# Reading the interface between a minibinder and a MarR family regulator

The surface this binder covers has two parts: a helix face where an exposed phenylalanine sits among acidic and basic side chains, and a neighbouring patch that mixes polar groups, lysines and hydrophobic residues. It belongs to a MarR family DNA-binding transcriptional regulator from Bacillales, and the binder is a helical miniprotein of 71 residues.

Target sequence: MQEMSGLDLIDLLGERHFGLRRIAEELWNERGDVAISNSEWFVMTRIGSGEPTIAEVSRQVDITRQATHKLIRKMLEKGLVAVSDDERNRKVKRVRLTELGYKCYENNEELKAELEARIAEAIGTDKVAALKAILAMDWGLKNRES

Starting binder: GPLTPQEQLAQAVEVARELVAQVDNPLLRDAYEYLAEVVARNGDDLDSMDAKYDADFLRNLVRRVRRALRQ

Modelled complex:
């Protein structure tokens, strides 16, 4: 506890993010039948209820197309996604969540809500709401003349 | 050639293991215990994006702990 109070903002956020990732993974392992990596969750979120191309997924997650194909292949082997030809160009592949993938996604959303509720029990619902509002604000860190 | 993200994480875990044996730092110990298990369970199957993030995090934590020891 004392070590957290001595950290600057960047390190506080880093420690909290790492800790929450670990706890969420532990909770999922208690309930889920399918091992799903953080990167796979991130891709599932970007797919959502849509049917993007693999190229679109690659751009949204800001990783190479090769890495995206590797992730999609792993998810396909797990039964989380399905791949199909694009209607306009059969050389283009599209990806969507399967019924299992969508169920896993929904279960994870419930799990994250439960984790947030546990935090609220510890520090109060008002503080959790305030923290989320602060994190969602514009911090003045817009992409600078890059 | 250059280390893959998985190799980078494995290397960072090894460095952290040595430091955990010398220093009573709860943040480092907790990170080490978790990431050592992640490496052991997943090996080469560990996703490169996850491995890169975890390696960067652990290396930064090791640096902070080492800096504190010199003071």
């Amino acid at each position: 506890m004392q070590e957290m109070s001595g950290l600057d903002l960047i390190d506080l956020l880093g420690e909290r993010h790492f800790g929450l990732r670990r706890i969420a993974e532990e909770l999922w392992n208690e309930r889920g039948d399918v091992a799903i990596s953080n990167s796979e969750w991130f891709v599932m979120t970007r797919i959502g209820s849509g049917e993007p191309t693999i190229a679109e997924v690659s751009r949204q997650v800001d990783i190479t197309r090769q890495a995206t194909h590797k992730l999609i292949r792993k998810m396909l082997e797990k039964g989380l996604v399905a791949v199909s030809d694009d209607e306009r160009n059969r050389k283009v592949k599209r990806v969507r969540l399967t019924e299992l993938g969508y169920k896993c996604y929904e279960n994870n959303e419930e799990l994250k809500a439960e984790l947030e509720a546990r935090i609220a029990e510890a520090i109060g619902t008002d503080k959790v709401a305030a923290l989320k509002a602060i994190l969602a604000m514009d911090w003045g860190l817009k992409n600078r003349e890059s | 050639g250059p280390l893959t993200p998985q190799e980078q994480l494995a290397q960072a875990v090894e460095v952290a293991r040595e430091l955990v044996a010398q220093v009573d730092n709860p943040l480092l110990r907790d990170a080490y215990e978790y990431l050592a298990e992640v490496v052991a369970r997943n090996g080469d199957d560990l996703d490169s994006m996850d491995a890169k993030y975890d390696a960067d995090f652990l290396r930064n934590l090791v640096r902070r702990v080492r800096r504190a020891l010199r003071q």

All structures and effects on binding here come from computer prediction, not from laboratory tests. Each candidate is made from the baseline, meaning the best design so far, and compared with it.

## 1. D to N at position 50

Binder D50, in helix 3, hydrogen bonds to target S39 and the backbone of target N38. The variant's affinity is estimated to be far lower than the baseline's, and no reliable bound structure emerges. Asparagine has nearly the same shape, so the site probably needs the charge or both acceptor oxygens of aspartate.

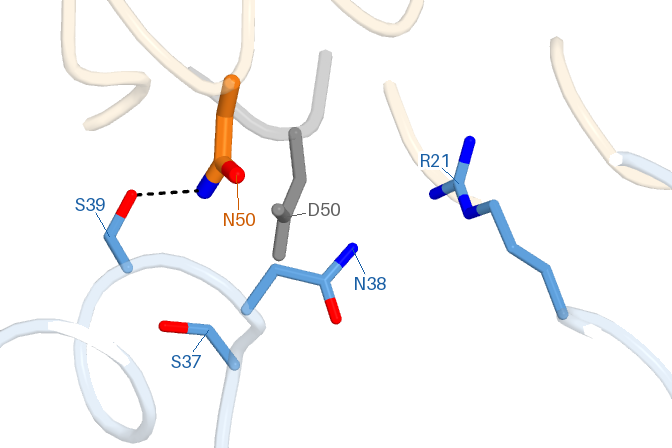
D to N at position 50 near target R21, N38 and S39, with the old side chain gray, the new one orange and target residues blue. Only one of the repeated predictions is pictured each time, with dashes for its possible hydrogen bonds; the discussion ignores those that don't recur across predictions.

## 2. N to K at positions 25 and 60, R to K at position 64

Binder loop residue N25 has no stable partner. In helix 3, N60 grazes target D11, and R64 forms salt bridges with target D11 and E15. The predicted outlook is strongly negative. The binder cannot be placed with confidence; losing arginine's reach across two acids is a plausible cause, but the three swaps cannot be separated.

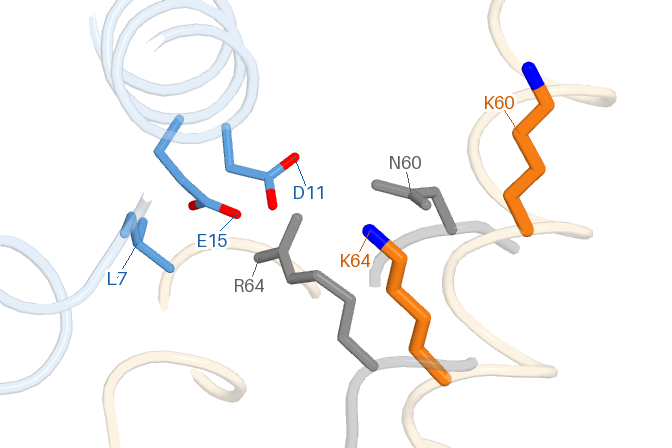
R to K at position 64 and N to K at position 60, overlaid on the earlier pose near target L7, D11 and E15.

## 3. F to E at position 57

Binder F57, in helix 3, rests against target E15 and F18. Relative to the baseline, modelled binding deteriorates sharply, leaving no dependable pose. The swap likely both removes aromatic packing and sets one negative charge beside another.

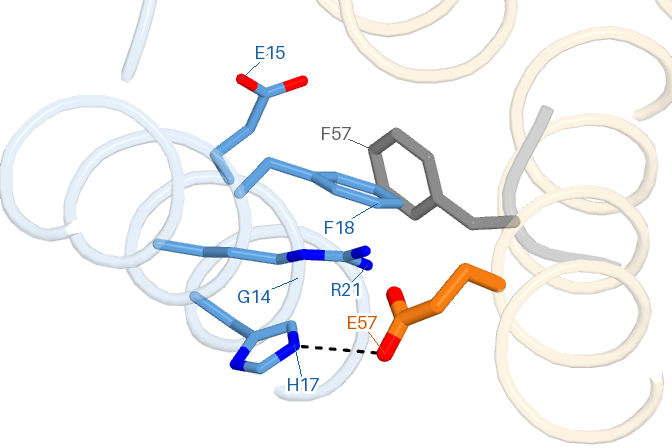
F to E at position 57, with target E15, F18 and R21.

## 4. A to F at position 31

Binder A31, in helix 2, puts its methyl group against target F18. Estimated affinity falls below the baseline's. The bound arrangement is uncertain, but a ring may simply be too large for this gap.

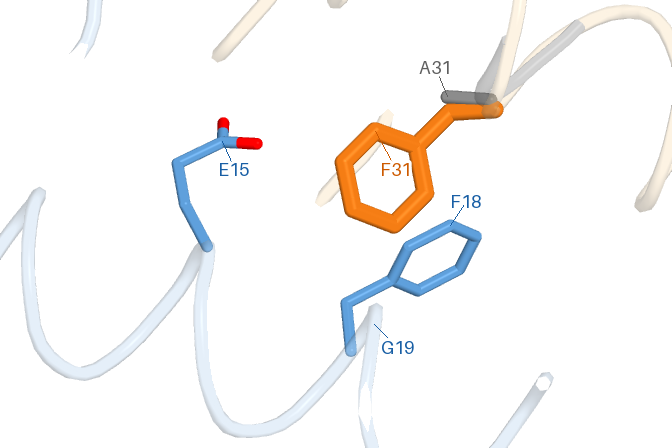
A to F at position 31, overlaid on the earlier pose beside target E15, F18 and G19.

## 5. L to F at position 61

Binder L61, in helix 3, only brushes target E15. The computed outlook for binding is negative. With no trustworthy pose and so little contact to lose, the cause is unclear.

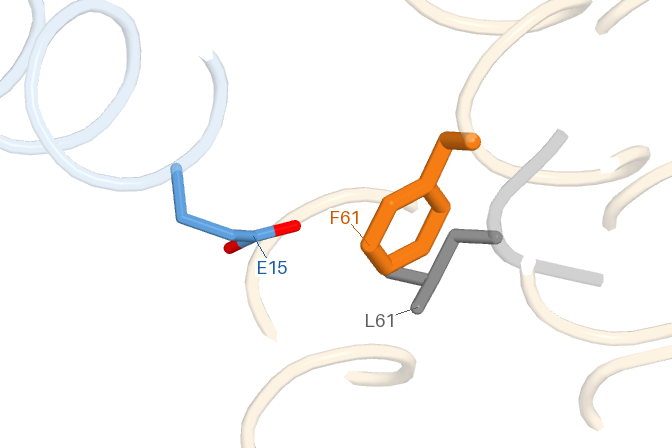
L to F at position 61, next to target E15.

## 6. F to K at position 57

This swap puts a positive charge where the binder's ring meets target E15 and F18. Binding is predicted to weaken greatly, and the complex is poorly defined. Lysine could in principle pair with E15, yet both charges fare badly here, which suggests that the missing ring is the shared problem.

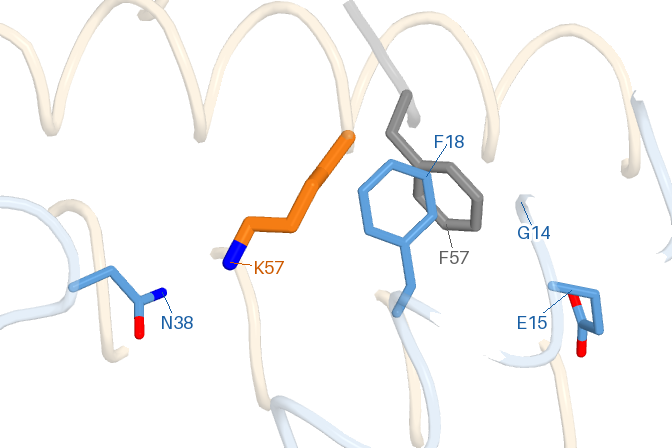
F to K at position 57, with target G14, E15 and F18.

## 7. L to V at position 27, S to E at position 48, A to K at position 68

Binder L27, in helix 2, lies against target E15, while S48 and A68 in helix 3 make no lasting contact. This candidate's affinity is estimated to be far higher, and it becomes the baseline with all three swaps.

Binder E48 now leans on target A67, K68 forms a salt bridge with target E3, and V27 only skims target E3 and E15. Elsewhere, binder D30 pairs with target R22, and A31 eases away from target F18. Binder D47 moves its hydrogen bond from target S39 to S37 and approaches the like charge of E40. New contacts at both ends of helix 3 may explain the gain, though no swap can take the credit alone.

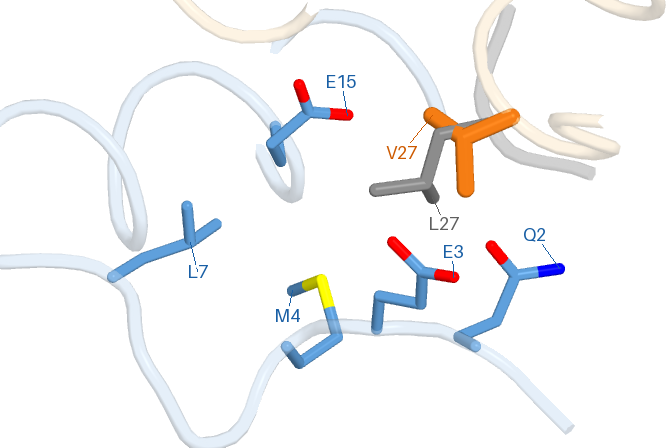
L to V at position 27, with target E3, M4 and E15.

## 8. D to E at position 30, D to Y at position 54, F to P at position 57

Binder D30 (helix 2) and D54 (helix 3) form salt bridges with target R22 and R21 respectively, and F57 covers target G14, E15 and F18. The modelled outlook is very unfavorable.

Both salt bridges disappear: E30 merely rests on target R22, and Y54 hydrogen bonds to target E25. P57 keeps only the contact with F18. Proline also tends to disrupt helices, so lost ion pairs, reduced packing and backbone strain could all contribute.

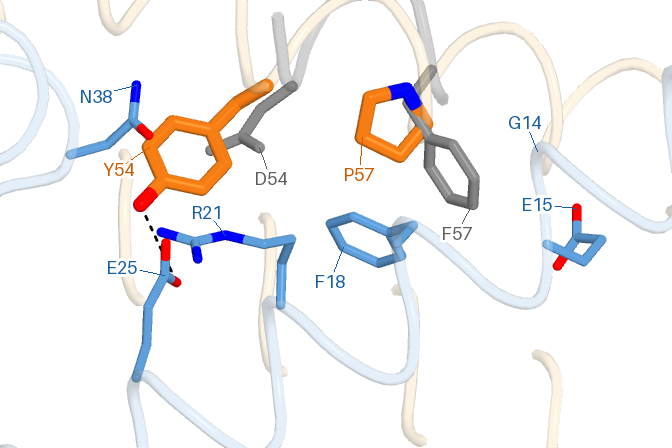
F to P at position 57 and D to Y at position 54, with target E15, F18, R21 and E25.

## 9. R to H at position 64

Binder R64 lies along target L7 and D11 and pairs with both D11 and E15. Against the baseline, predicted binding drops steeply. H64 retains only the L7 contact, presumably because a shorter, mostly neutral side chain cannot bridge the two acids.

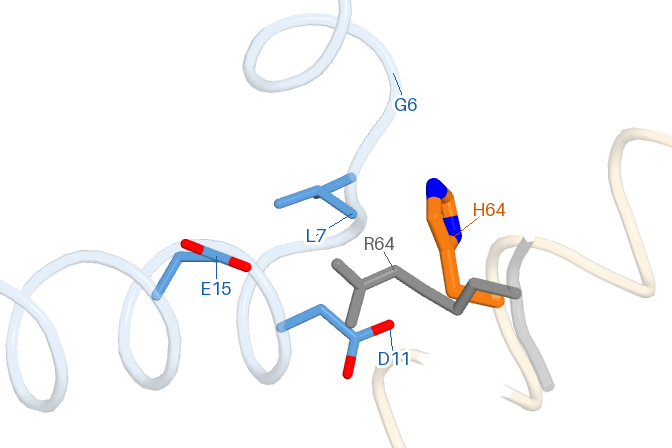
R to H at position 64, with target L7, D11 and E15.

## 10. D to N at position 44, D to I at position 54, F to R at position 57

Binder loop residue D44 just reaches target K70, D54 pairs with target R21, and F57 sits over target G14, E15 and F18. Affinity is estimated to be much lower than the baseline's.

Neither N44 nor I54 holds a partner. R57 still touches target G14 and F18 and forms a salt bridge with E15, while binder R63 gains one with target D11. However, binder D50 and Y53 each lose a hydrogen bond. The new ion pairs apparently cannot make up for the losses.

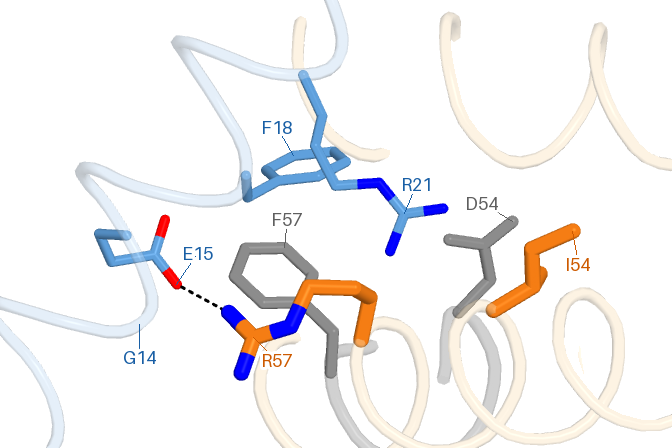
F to R at position 57 and D to I at position 54, with target G14, E15, F18 and R21.

## 11. D to N at position 45, Y to F at position 53, R to K at position 64

Binder loop residue D45 has a backbone hydrogen bond to target K74. Y53, in helix 3, nestles among target H17, F18 and R21, hydrogen bonding to H17 and the F18 backbone. R64 bridges target D11 and E15. The expected effect on binding is strongly negative.

N45 hardly reaches K74, F53 keeps only packing against H17, and K64 engages D11 alone. Binder K68 also loses target E3. Each swap looks conservative, but the lost polar contacts probably add up.

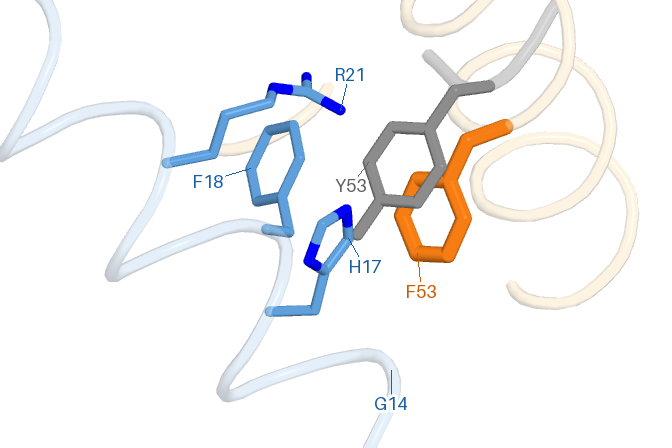
Y to F at position 53, with target H17, F18 and R21.

## 12. Y to G at position 53

This swap removes the binder side chain that meets target H17, F18 and R21. Computed binding declines relative to the baseline. G53 makes no consistent contact, and binder D30 loses target R22. Binder A31 and Y34 gain packing against target F18 and E25 respectively, which may cushion the loss of the tyrosine.

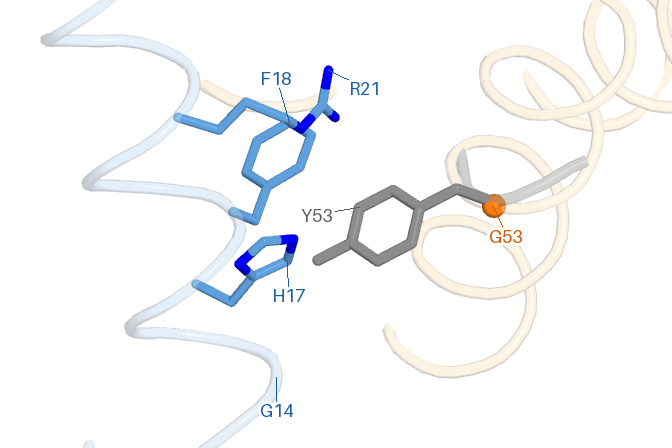
Y to G at position 53, with target H17, F18 and R21.

## 13. A to W at position 31, M to K at position 49, Y to E at position 53

Binder A31 lightly touches target F18, M49 in helix 3 lies against target S39, F42 and I63, and Y53 engages target H17, F18 and R21. Estimated affinity is far below the baseline's, with no convincing pose. Crowding at 31 and charges placed on two packing surfaces are all possible causes.

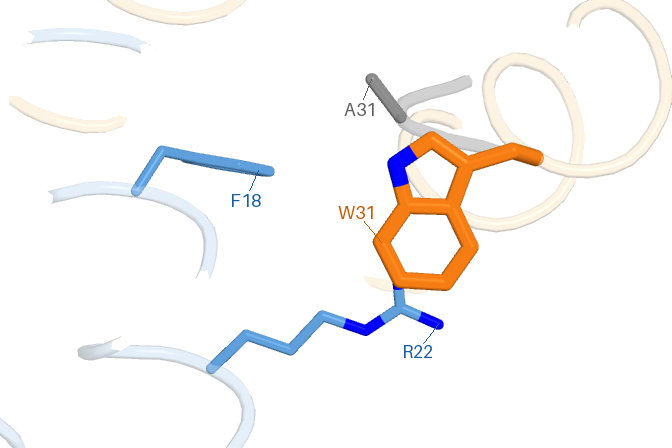
A to W at position 31, overlaid on the earlier pose near target F18 and R22.

## 14. D to I at position 47

Binder loop residue D47 hydrogen bonds to target S37, touches S39 and L71, and pairs with K74, while sitting near the like charge of E40. The predicted outlook is negative.

I47 packs against target E40, L71 and K74 but makes neither polar interaction, and binder D30, D50 and Y53 each lose one too. Aspartate's bonds seem to be worth more than relief from the nearby repulsion.

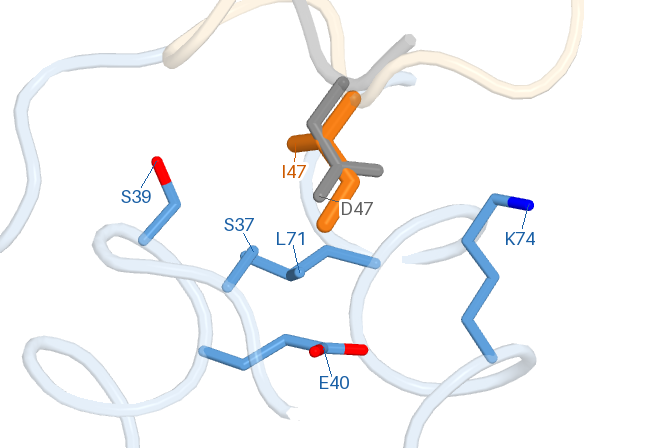
D to I at position 47, with target S37, E40, L71 and K74.

## 15. D to Q at position 50

In this baseline, binder D50 pairs with target R21 and hydrogen bonds to target S39 through side chain and backbone. Modelled binding deteriorates severely, and no pose is reliable. Both amides tried here fare badly despite their different lengths, which points to a need for the carboxylate.

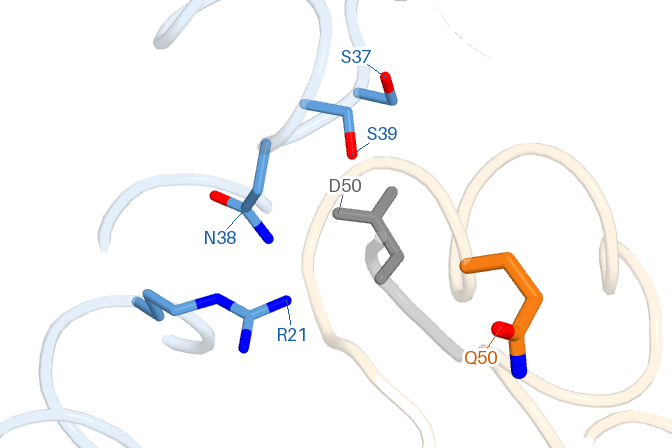
D to Q at position 50, overlaid on the earlier pose near target R21, N38 and S39.

## 16. A to F at position 31

This swap now comes on a baseline where binder A31 has only slight contact with target F18. The variant's affinity is estimated to be far lower.

F31 does reach target G14, E15 and F18. However, binder D30 trades its salt bridge with target R22 for a place near the like charge of E15, and binder D45 loses its bond to target K74. The ring appears to make room for itself by shifting the wider interface.

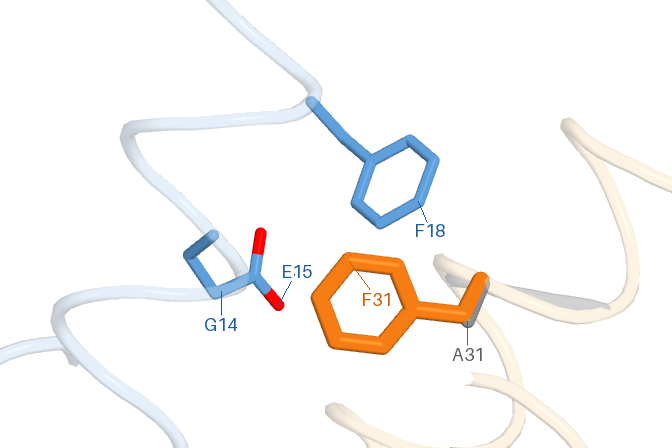
A to F at position 31, with the old binder overlaid on the new pose near target G14, E15 and F18.

## 17. V to L at position 27

Binder V27 skims target E3 and E15, and this swap restores the starting residue. The computed outlook is positive, and the candidate becomes the baseline.

L27 packs against target E3, M4 and E15, and binder P26 also settles on E3. Leucine's extra reach probably closes a gap. This suggests that the gain in candidate 7 comes from E48, K68 or both, in spite of the valine.

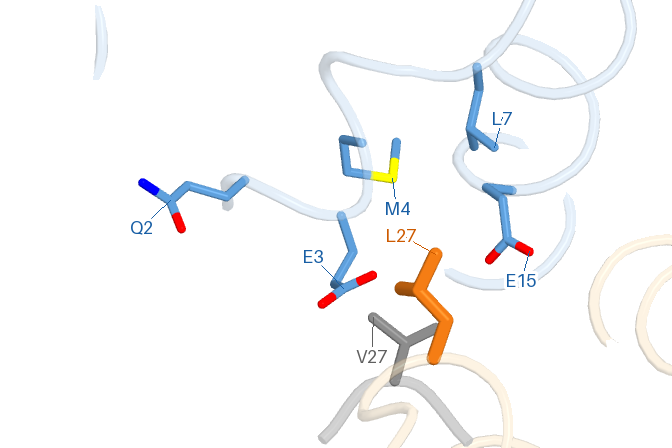
V to L at position 27, with target E3, M4 and E15.

## 18. L to F at position 61

Binder L61 still makes only glancing contact with target E15. Relative to the new baseline, binding is predicted to weaken. F61 adds no contact, while binder P26 loses target E3 and L27 loses target E15. The larger ring may disturb the seating of helix 2, which could also account for candidate 5.

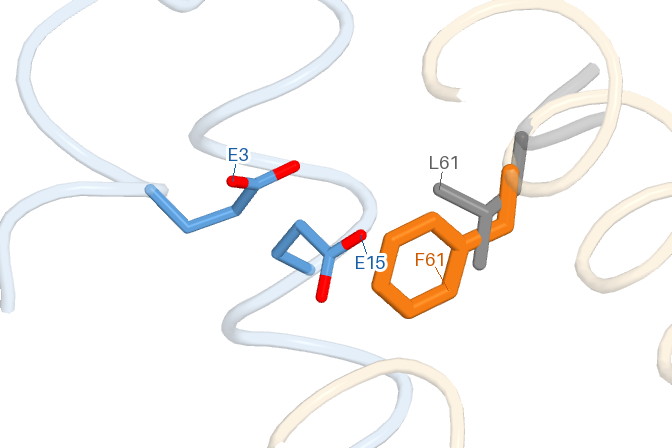
L to F at position 61, with target E3 and E15.

## 19. R to Y at position 64

Binder R64 rests on target L7 and D11 and forms salt bridges with D11 and E15. Estimated affinity is lower than the baseline's. Like histidine, tyrosine keeps only L7, so packing alone seems unable to replace the charge pairing.

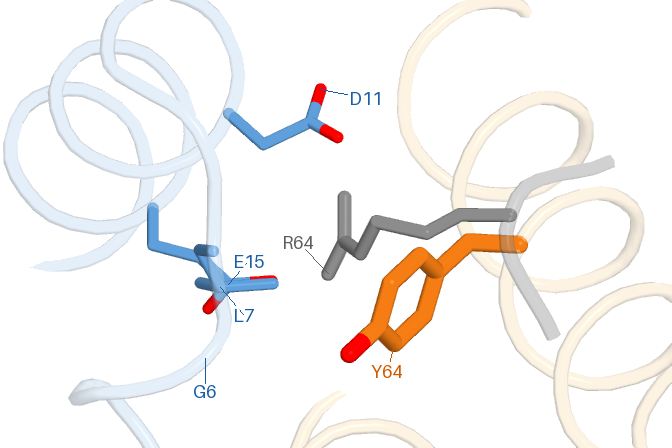
R to Y at position 64, with target L7, D11 and E15.

## What this target wants from a binder

The best design overall is candidate 17, which has a confidently modelled interface and is predicted to bind far better than the start. Its net swaps are S to E at position 48 and A to K at position 68.

Final binder: GPLTPQEQLAQAVEVARELVAQVDNPLLRDAYEYLAEVVARNGDDLDEMDAKYDADFLRNLVRRVRRKLRQ

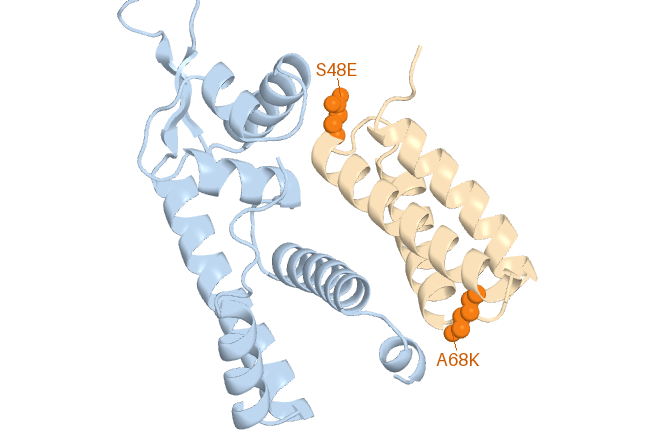
The final complex, with the target pale blue, the binder pale orange and the changed side chains E48 and K68 as orange spheres.

The predictions favor a closely fitted nonpolar patch around target F18, made of binder A31, Y34, L35, Y53 and F57, although Y34 and L35 are never varied. Position 31 does best small, 57 aromatic, and 53 as a tyrosine that both packs and hydrogen bonds. At 27, leucine reaches the target better than valine.

Around that patch, they favor matched charges: binder D50 for target R21 and S39, D47 for target S37 and K74, and R64 for target D11 and E15. E48 and K68 are best kept together, since their effects are never separated and only E48 shows a steady contact in the final model.

The changes to avoid, on these predictions, are added bulk at 31 or 61, a charge in place of the ring at 57, loss of the side chain at 53, and neutral replacements at 47, 50 or 64, even when the shape hardly changes.